Mutational analysis of a nanobody against gamma-glutamylcyclotransferase

The target was a gamma-glutamylcyclotransferase from Ditrysia, possibly a single domain of the protein. Its site spanned several strands, neighboring loops and the end of a helix.

Target sequence: MKMYEPDTFLYYSYGANLLTSRIHMHNPTAEFLSIARLDNYRLDFITYSKFWGGPTGTLVPTANAHVWGAIWRLHINDMTSLDAQKLVEVKKYYIKYVKVLTPYMGTFLCRAYIQTVNPLPRSDNDVIPIENWPSRTYKKVIILGALEHGLPNYYIEYLKKLKHNGEEAYWRAACLLKRYSENEPCQCRVPGRIPRRPLKLDMNMLRNKKVEKINILKNNIYLQ

Starting nanobody: QVQLQESGGGLVQAGGSLRLSCAASGRTSRISNMGWFRQAPGKEREFVAAVTRSGRFTYNADSVKGRFTISRDNAKNTVSLQMNSLKPEDTAVYYCAAMLPDRRRNGHFIYWGQGTQVTVSS

Predicted structure:
């Protein structure tokens, strides 16, 4: 029996596309393969998104740090949709192929998206500046995707400790959260917006200058 | 919550074939990938093959590529491993594996079967 070489590609997601209901909005062929660790990068946020109400995720080269994410296999026909979602044509993100390590199936070379204007390197003691804090909704979607696929507990605790700017995304993000909680097909293309005023920044976040230091050098996450 | 039962192991001559099967029972609706691992005496357990939840995509270790074929029947909650052109180096205990997220521990769990012995004689 021959091994089938379908017209597919591998995509590494570390942001909102961790959540299955999110990636399927525009990439219906996506199929989860595995969680995976990307070494020598860290998660950061930059460049405001009107859809999310705040900065969106990126990867910053950072020695001895790592990111956890998910590997998706998509049909090649979804590549254009994925690139459009990432605004590659207007150079918000650029494409980079990265090697990622799975807990049990070895390494894979995957398409990933990194923002063209990227944060400068940060030391382990630096905090993400308030202008780079993601929206409350964006952070929640990342955490829900991480929980859905079972990213390592220490990484989920790190994600939970990220600060947010107090803003909520508009109607499409509410649809994502409703679908996740109700296990129903998304109807995100239905006309009409959920009328929602962006929340003001949480003043306690502005006054809280201490952020728990994350251990971004931790490598061991194999589960029993 | 998930129980895995392997079958189909045995003794076979080099160049021969075997088909392993694994039936999943219990709370199977959350199983994502299924696969096979093997462990030879004195060696660490190693990945052999995996198949995605839909059954559409398969992944093989390099050592078995072209010889082993994994398949999945979601209606029967089974995964199978067709092993052709067997070599003495394929001698091992073969374990069925199922991956599930564990929401309490915020990680993926691998559930293991009991294992089935495959012995390839020269």
């Amino acid at each position: 029996m021959k091994m089938y070489e379908p017209d597919t590609f591998l995509y590494y997601s570390y942001g909102a596309n961790l959540l299955t209901s999110r990636i399927h909005m525009h990439n219906p062929t996506a199929e989860f393969l595995s969680i995976a660790r990307l070494d020598n990068y860290r998660l950061d946020f930059i460049t405001y998104s009107k859809f999310w109400g705040g900065p969106t995720g990126t990867l910053v080269p950072t020695a001895n740090a790592h990111v956890w994410g998910a590997i998706w296999r998509l049909h090649i026909n979804d590549m254009t949709s994925l690139d459009a979602q990432k605004l590659v044509e207007v150079k918000k993100y650029y494409i980079k192929y990265v090697k990622v390590l799975t807990p049990y199936m070895g390494t894979f070379l995957c398409r990933a998206y990194i923002q063209t204007v990227n944060p400068l390197p940060r030391s382990d003691n630096d905090v993400i500046p308030i202008e780079n804090w993601p929206s409350r909704t964006y952070k929640k979607v990342i955490i829900l995707g991480a929980l859905e696929h079972g990213l390592p507990n220490y990484y989920i605790e790190y994600l939970k400790k990220l600060k947010h700017n107090g803003e909520e995304a508009y109607w499409r993000a509410a649809c994502l959260l409703k679908r996740y909680s109700e296990n129903e097909p998304c109807q995100c293309r239905v006309p009409g917006r959920i009328p929602r005023r962006p929340l003001k920044l949480d003043m306690n976040m502005l006054r809280n200058k201490k952020v728990e230091k994350i251990n971004i050098l931790k490598n061991n996450i194999y589960l029993q | 919550q998930v129980q895995l039962q392997e079958s189909g192991g045995g003794l076979v001559q080099a160049g021969g074939s075997l088909r392993l099967s694994c039936a999943a029972s219990g709370r199977t609706s959350r199983i994502s990938n299924m696969g096979w691992f093997r462990q030879a005496p004195g060696k660490e357990r190693e990945f052999v093959a995996a198949v995605t939840r839909s059954g559409r995509f398969t992944y093989n270790a390099d050592s078995v590529k072209g010889r082993f074929t994994i398949s999945r029947d979601n209606a029967k909650n089974t995964v199978s491993l067709q092993m052709n052109s067997l070599k003495p180096e394929d001698t091992a205990v073969y374990y069925c594996a199922a991956m599930l997220p564990d929401r309490r521990r915020n990680g993926h769990f691998i559930y293991w079967g009991q294992g089935t012995q495959v012995t390839v004689s020269s």

Initially, the binder's CDR1 and CDR2 loops met the strands, its framework lay against target Tyr104 and Met105, and CDR3 reached the helix. Numbering is sequential along each chain and follows no antibody scheme. Each variant was compared with its parent, the best design up to that point. All structures and outcomes below were predicted by a structural model and, although plausible, were not verified by experiment.

1. The first variant had glycine in place of Ser54 and aspartate in place of Tyr59. In CDR2, the serine had hydrogen-bonded to target Glu31, while the tyrosine lay against target Leu33, Arg73 and Phe108 and hydrogen-bonded to that arginine. The pair came out behind in the prediction. No reliable pose emerged; losing either the serine hydroxyl or the aromatic ring could have been responsible.

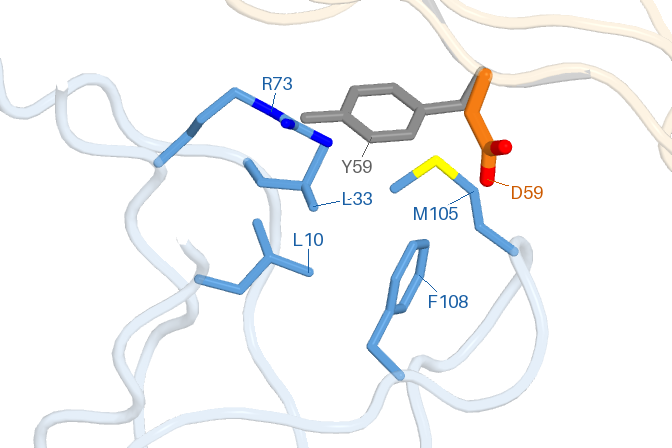
Aspartate in place of Tyr59, overlaid on the parent's pose near target Leu33, Arg73 and Phe108, with the old side chain gray, the new orange and target residues blue. These views use one predicted model apiece and draw its polar contacts as dashes; the text counts only contacts that most of the models share.

2. Glutamine was put in place of Ser54, aspartate in place of Phe57 and tyrosine in place of Asn106. The serine had bonded to target Glu31, the phenylalanine had covered target Thr8, Glu31 and Arg73, and the CDR3 asparagine had touched target Leu147. The combination was computed to be unfavorable and could not be placed with confidence. Repulsion between the aspartate and target Glu31 was one possible cause.

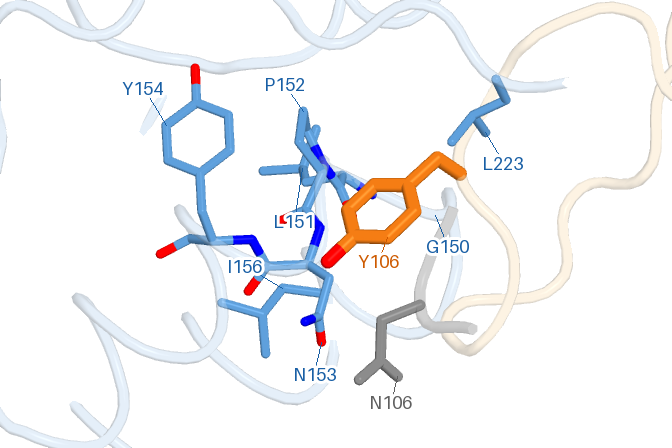
Tyrosine in place of Asn106, overlaid on the parent's pose near target Gly150, Pro152 and Asn153.

3. CDR1 received valine in place of Ser32, which had no steady contact, and serine in place of Asn33, which hydrogen-bonded to the backbone of target Leu33. The predicted effect was negative, and the binder's position became uncertain. Serine may have been too short to reach that backbone, although the valine could also have contributed.

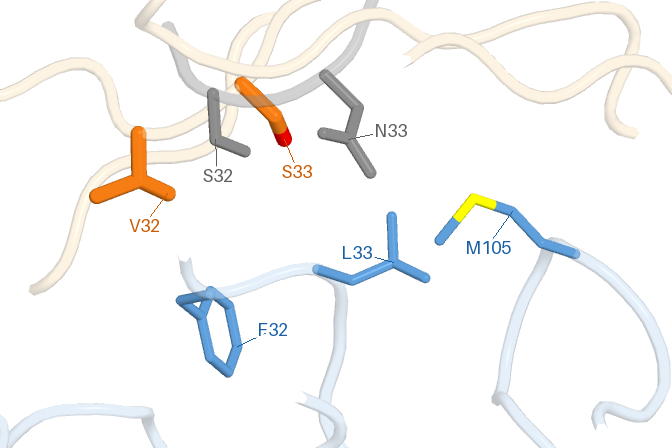
Serine in place of Asn33 and valine in place of Ser32, with target Phe32, Leu33 and Met105.

4. Phenylalanine in place of Asn33 altered only the residue bonded to the target Leu33 backbone. This variant fell behind the parent in the prediction, with no dependable pose. The bulky ring could not supply the amide's hydrogen bond, suggesting that the position needed a compact polar group.

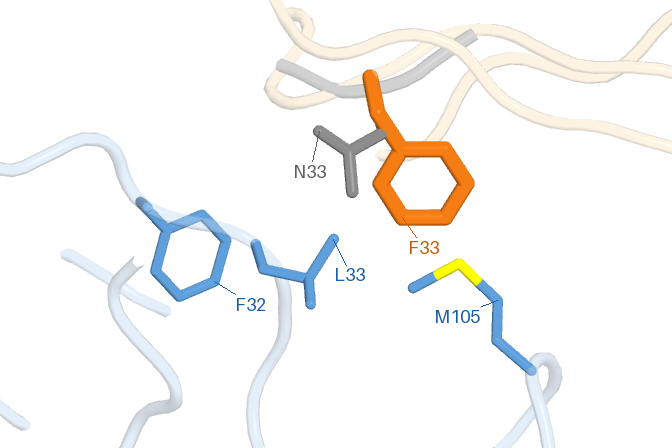
Phenylalanine in place of Asn33, overlaid on the parent's pose near target Phe32, Leu33 and Met105.

5. Lysine in place of Asp102 reversed the charge of a CDR3 residue with no steady target contact. The mutation was computed to be favorable and was carried forward. The lysine only grazed target Glu148, but the pose shifted: binder Asn106 hydrogen-bonded to target His149, and binder Arg104 bonded backbone to backbone with target Leu147, despite nearing the like-charged target Lys160. A positive charge may have suited the surroundings of the glutamate better.

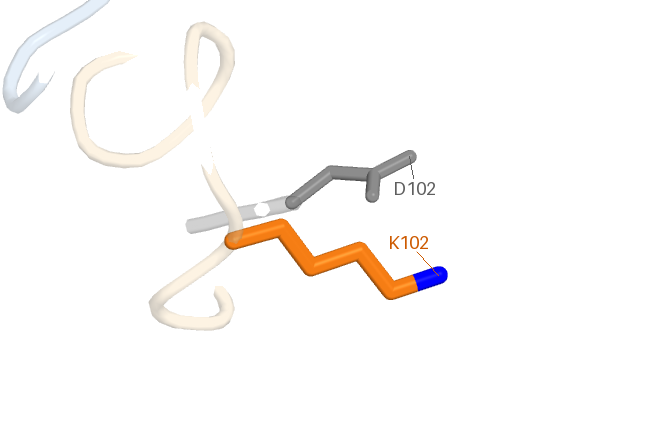
Lysine in place of Asp102, with the earlier binder overlaid on the new pose and no target residue close enough to draw.

6. This variant combined asparagine in place of Thr52 with histidine in place of Arg104. The threonine had packed against and hydrogen-bonded to target Glu31, while the arginine engaged target Leu147. The predicted effect was strongly negative. With no trustworthy pose, a disturbed fit around the glutamate could not be distinguished from disruption at the helix.

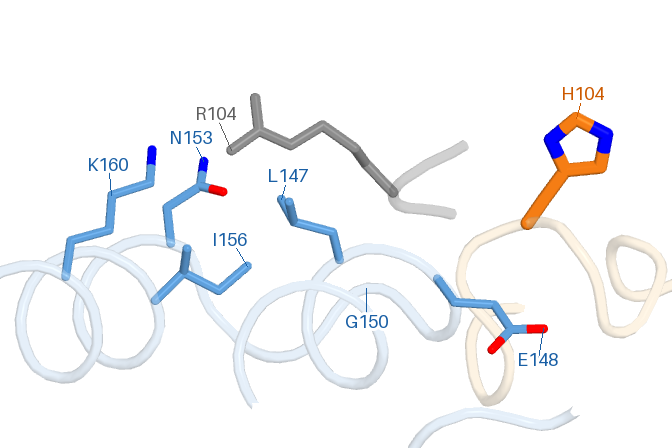
Histidine in place of Arg104, overlaid on the parent's pose near target Leu147, Glu148 and Lys160.

7. Leucine in place of Asn33 accompanied tyrosine in place of Gly107. The original residues had hydrogen-bonded to the backbones of target Leu33 and His149, respectively. The variant came out far behind in the prediction and lacked a reliable pose. Leucine removed the amide, as the earlier replacements had, and tyrosine may have crowded a close approach between backbones.

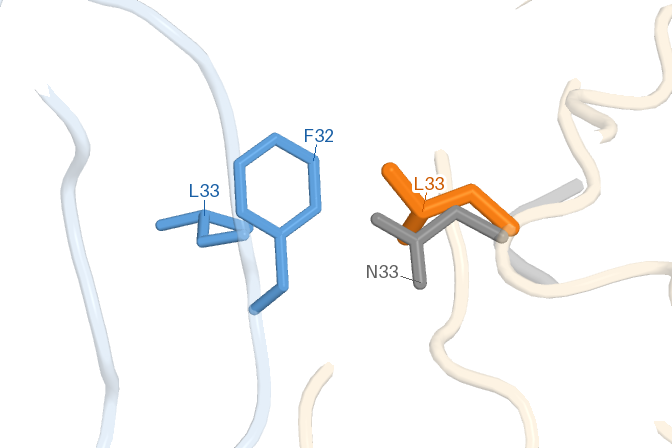
Leucine in place of Asn33, overlaid on the parent's pose near target Phe32 and Leu33.

8. CDR3 took leucine in place of Pro101, which had no steady contact, and tyrosine in place of His108, which packed and hydrogen-bonded with target Tyr104 and Gly150. The pair came out ahead in the prediction and defined the new parent. In a shifted pose, the tyrosine kept the contacts with target Gly150 and reached target Ile35 and Ile214, while the backbone of binder Phe109 bonded to target Tyr104. The larger ring probably suited this hydrophobic surface, although the leucine, without steady contacts itself, might have reshaped the loop.

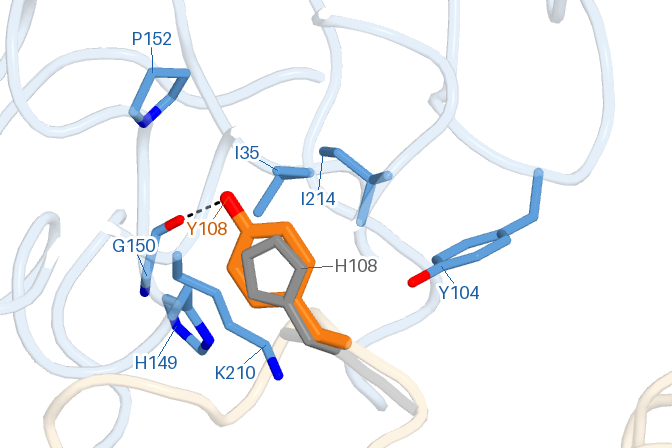
Tyrosine in place of His108, with the earlier binder overlaid on the new pose near target Ile35, Tyr104, Gly150 and Ile214.

9. Tryptophan was introduced in place of Tyr59, and tyrosine in place of Arg103. Binder Tyr59 still had its initial contacts; the arginine had bonded backbone to backbone with target Glu148 and rested on target Tyr180. The predicted effect was roughly neutral, so the parent was kept. As the pose moved, tryptophan covered target Leu33, Met105 and Phe108 but left Arg73, the new tyrosine merely brushed target Leu147 and Glu148, and binder Thr52 gained packing against target Glu31. Gains and losses may have cancelled.

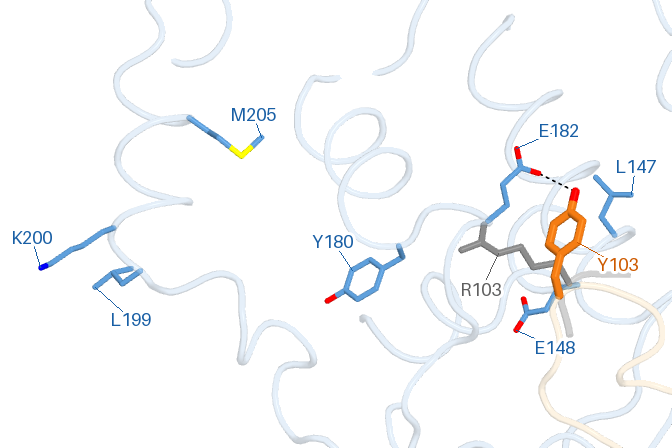
Tyrosine in place of Arg103, with target Leu147, Glu148 and Tyr180.

10. Leucine in place of Phe57, valine in place of Thr58 and leucine in place of Tyr108 came together. On the target, the phenylalanine had covered Thr8, Glu31 and Arg73, the threonine had grazed Glu5, and the tyrosine had met Ile35, Gly150 and Ile214. The set was computed to be highly unfavorable, leaving the pose unresolved. Leucine may have substituted poorly for either flat ring.

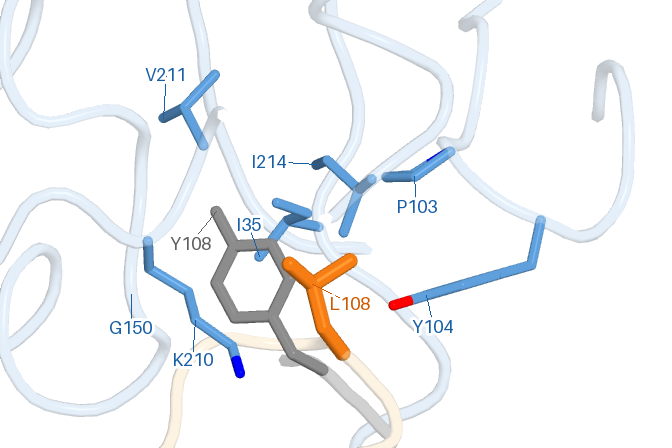
Leucine in place of Tyr108, overlaid on the parent's pose near target Ile35, Gly150 and Ile214.

11. Valine in place of Arg104 was paired with glutamate in place of Asn106. The arginine by then only skimmed target Leu147 and Glu148, whereas the asparagine bonded to the target Glu148 backbone and lay against His149. The variant came out behind in the prediction. In an altered pose, valine grazed target Glu148, and glutamate touched target Phe32 and His149, hydrogen-bonding to the latter. Its charge also approached target Glu148, and this repulsion, with the lost backbone bonding, may have outweighed the gains.

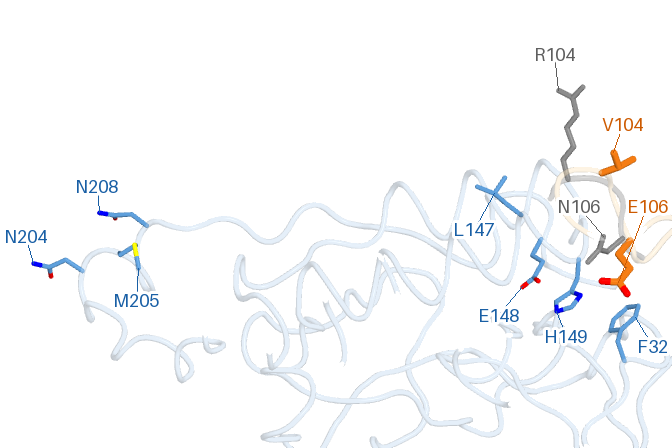
Glutamate in place of Asn106 and valine in place of Arg104, with target Phe32, Glu148 and His149.

12. Arginine in place of Phe57 was a lone mutation of the ring covering target Thr8, Glu31 and Arg73. Its predicted effect was strongly negative, and no credible pose was found. Although arginine could in principle have paired with the glutamate, the patch apparently preferred a neutral aromatic face, and target Arg73 may have repelled the added charge.

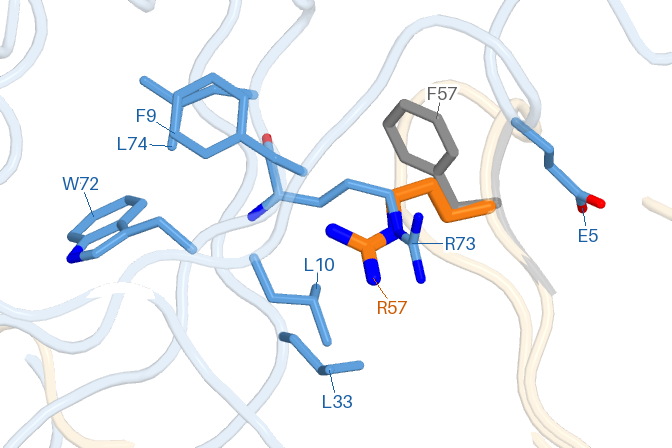
Arginine in place of Phe57, overlaid on the parent's pose near target Glu5, Leu33 and Arg73.

13. Valine in place of Phe57, over the same patch, was combined with arginine in place of Ile110, which no longer made steady contact. The prediction put this variant far behind, without a settled pose. Valine was probably too small to replace the ring, consistent with the other mutations there, though the arginine's role was not isolated.

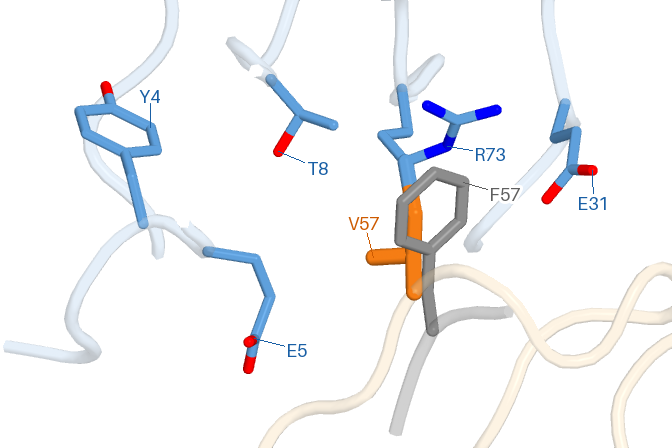
Valine in place of Phe57, with target Thr8, Glu31 and Arg73.

14. CDR3 received glycine in place of Arg103, proline in place of Arg104 and alanine in place of Asn106. Binder Arg103 and Asn106 had bonded to the target Glu148 backbone and touched target Tyr180 and His149, respectively; Arg104 had only brushed the helix. Computed to be favorable, all three mutations were retained. The pose shifted so that glycine bonded to the backbones of target Glu148 and Gly150, proline grazed Gly150, and alanine rested on His149. Binder Lys102 settled against target Glu148, and binder Tyr108 exchanged target Gly150 for Pro103. Together, the smaller residues may have let the loop fit the helix end more closely.

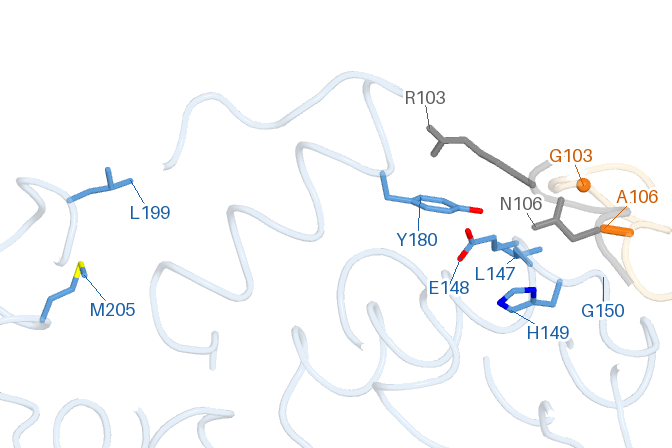
Glycine in place of Arg103 and alanine in place of Asn106, with target Glu148, His149 and Gly150.

15. Proline in place of Gly103 changed the residue whose backbone bonded to target Glu148 and Gly150. The predicted effect was large and negative. Proline lay against target Glu148 without those bonds; binder Lys102 lost its packing, and binder Tyr108 left target Pro103 while regaining its bond to target Gly150. Proline lacks an amide hydrogen and restricts the backbone, which probably prevented the pairing that glycine allowed.

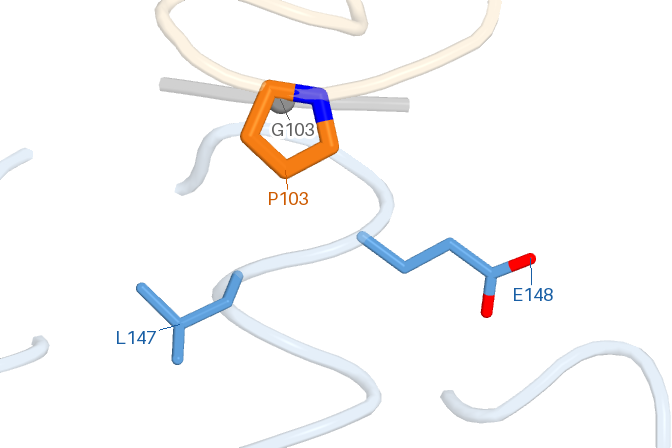
Proline in place of Gly103, with target Leu147 and Glu148.

The best design was variant 14, which came out far ahead of the start in the prediction and had a confidently modelled interface. Its mutations, all in CDR3, gave it Leu101, Lys102, Gly103, Pro104, Ala106 and Tyr108.

Final nanobody: QVQLQESGGGLVQAGGSLRLSCAASGRTSRISNMGWFRQAPGKEREFVAAVTRSGRFTYNADSVKGRFTISRDNAKNTVSLQMNSLKPEDTAVYYCAAMLLKGPRAGYFIYWGQGTQVTVSS

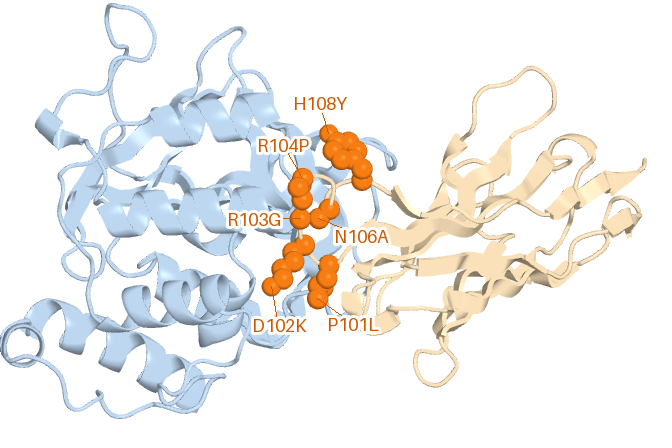
The whole final complex, with the target pale blue, the binder pale orange and side chains that differ from the start as orange spheres.

Against the target's strands, the predictions favored keeping binder Asn33 beside the backbone of target Phe32 and Leu33, and the small hydroxyl residues Thr52 and Ser54 around target Glu31, which also formed a salt bridge with binder Arg56. They favored phenylalanine at binder position 57 and an aromatic ring at 59, where tryptophan appeared tolerable. Binder Phe37, Phe47, Tyr108 and Phe109 supplied aromatic packing around target Tyr104.

At the helix end, the predictions favored lysine at binder position 102 and close backbone pairing through Gly103 and Gly107, with a small, neutral Ala106. They disfavored replacing binder Asn33, losing the ring at 57 and placing proline at 103. Acidic residues at binder positions 57, 59 and 106 also appeared unfavorable, although each was examined only alongside other mutations.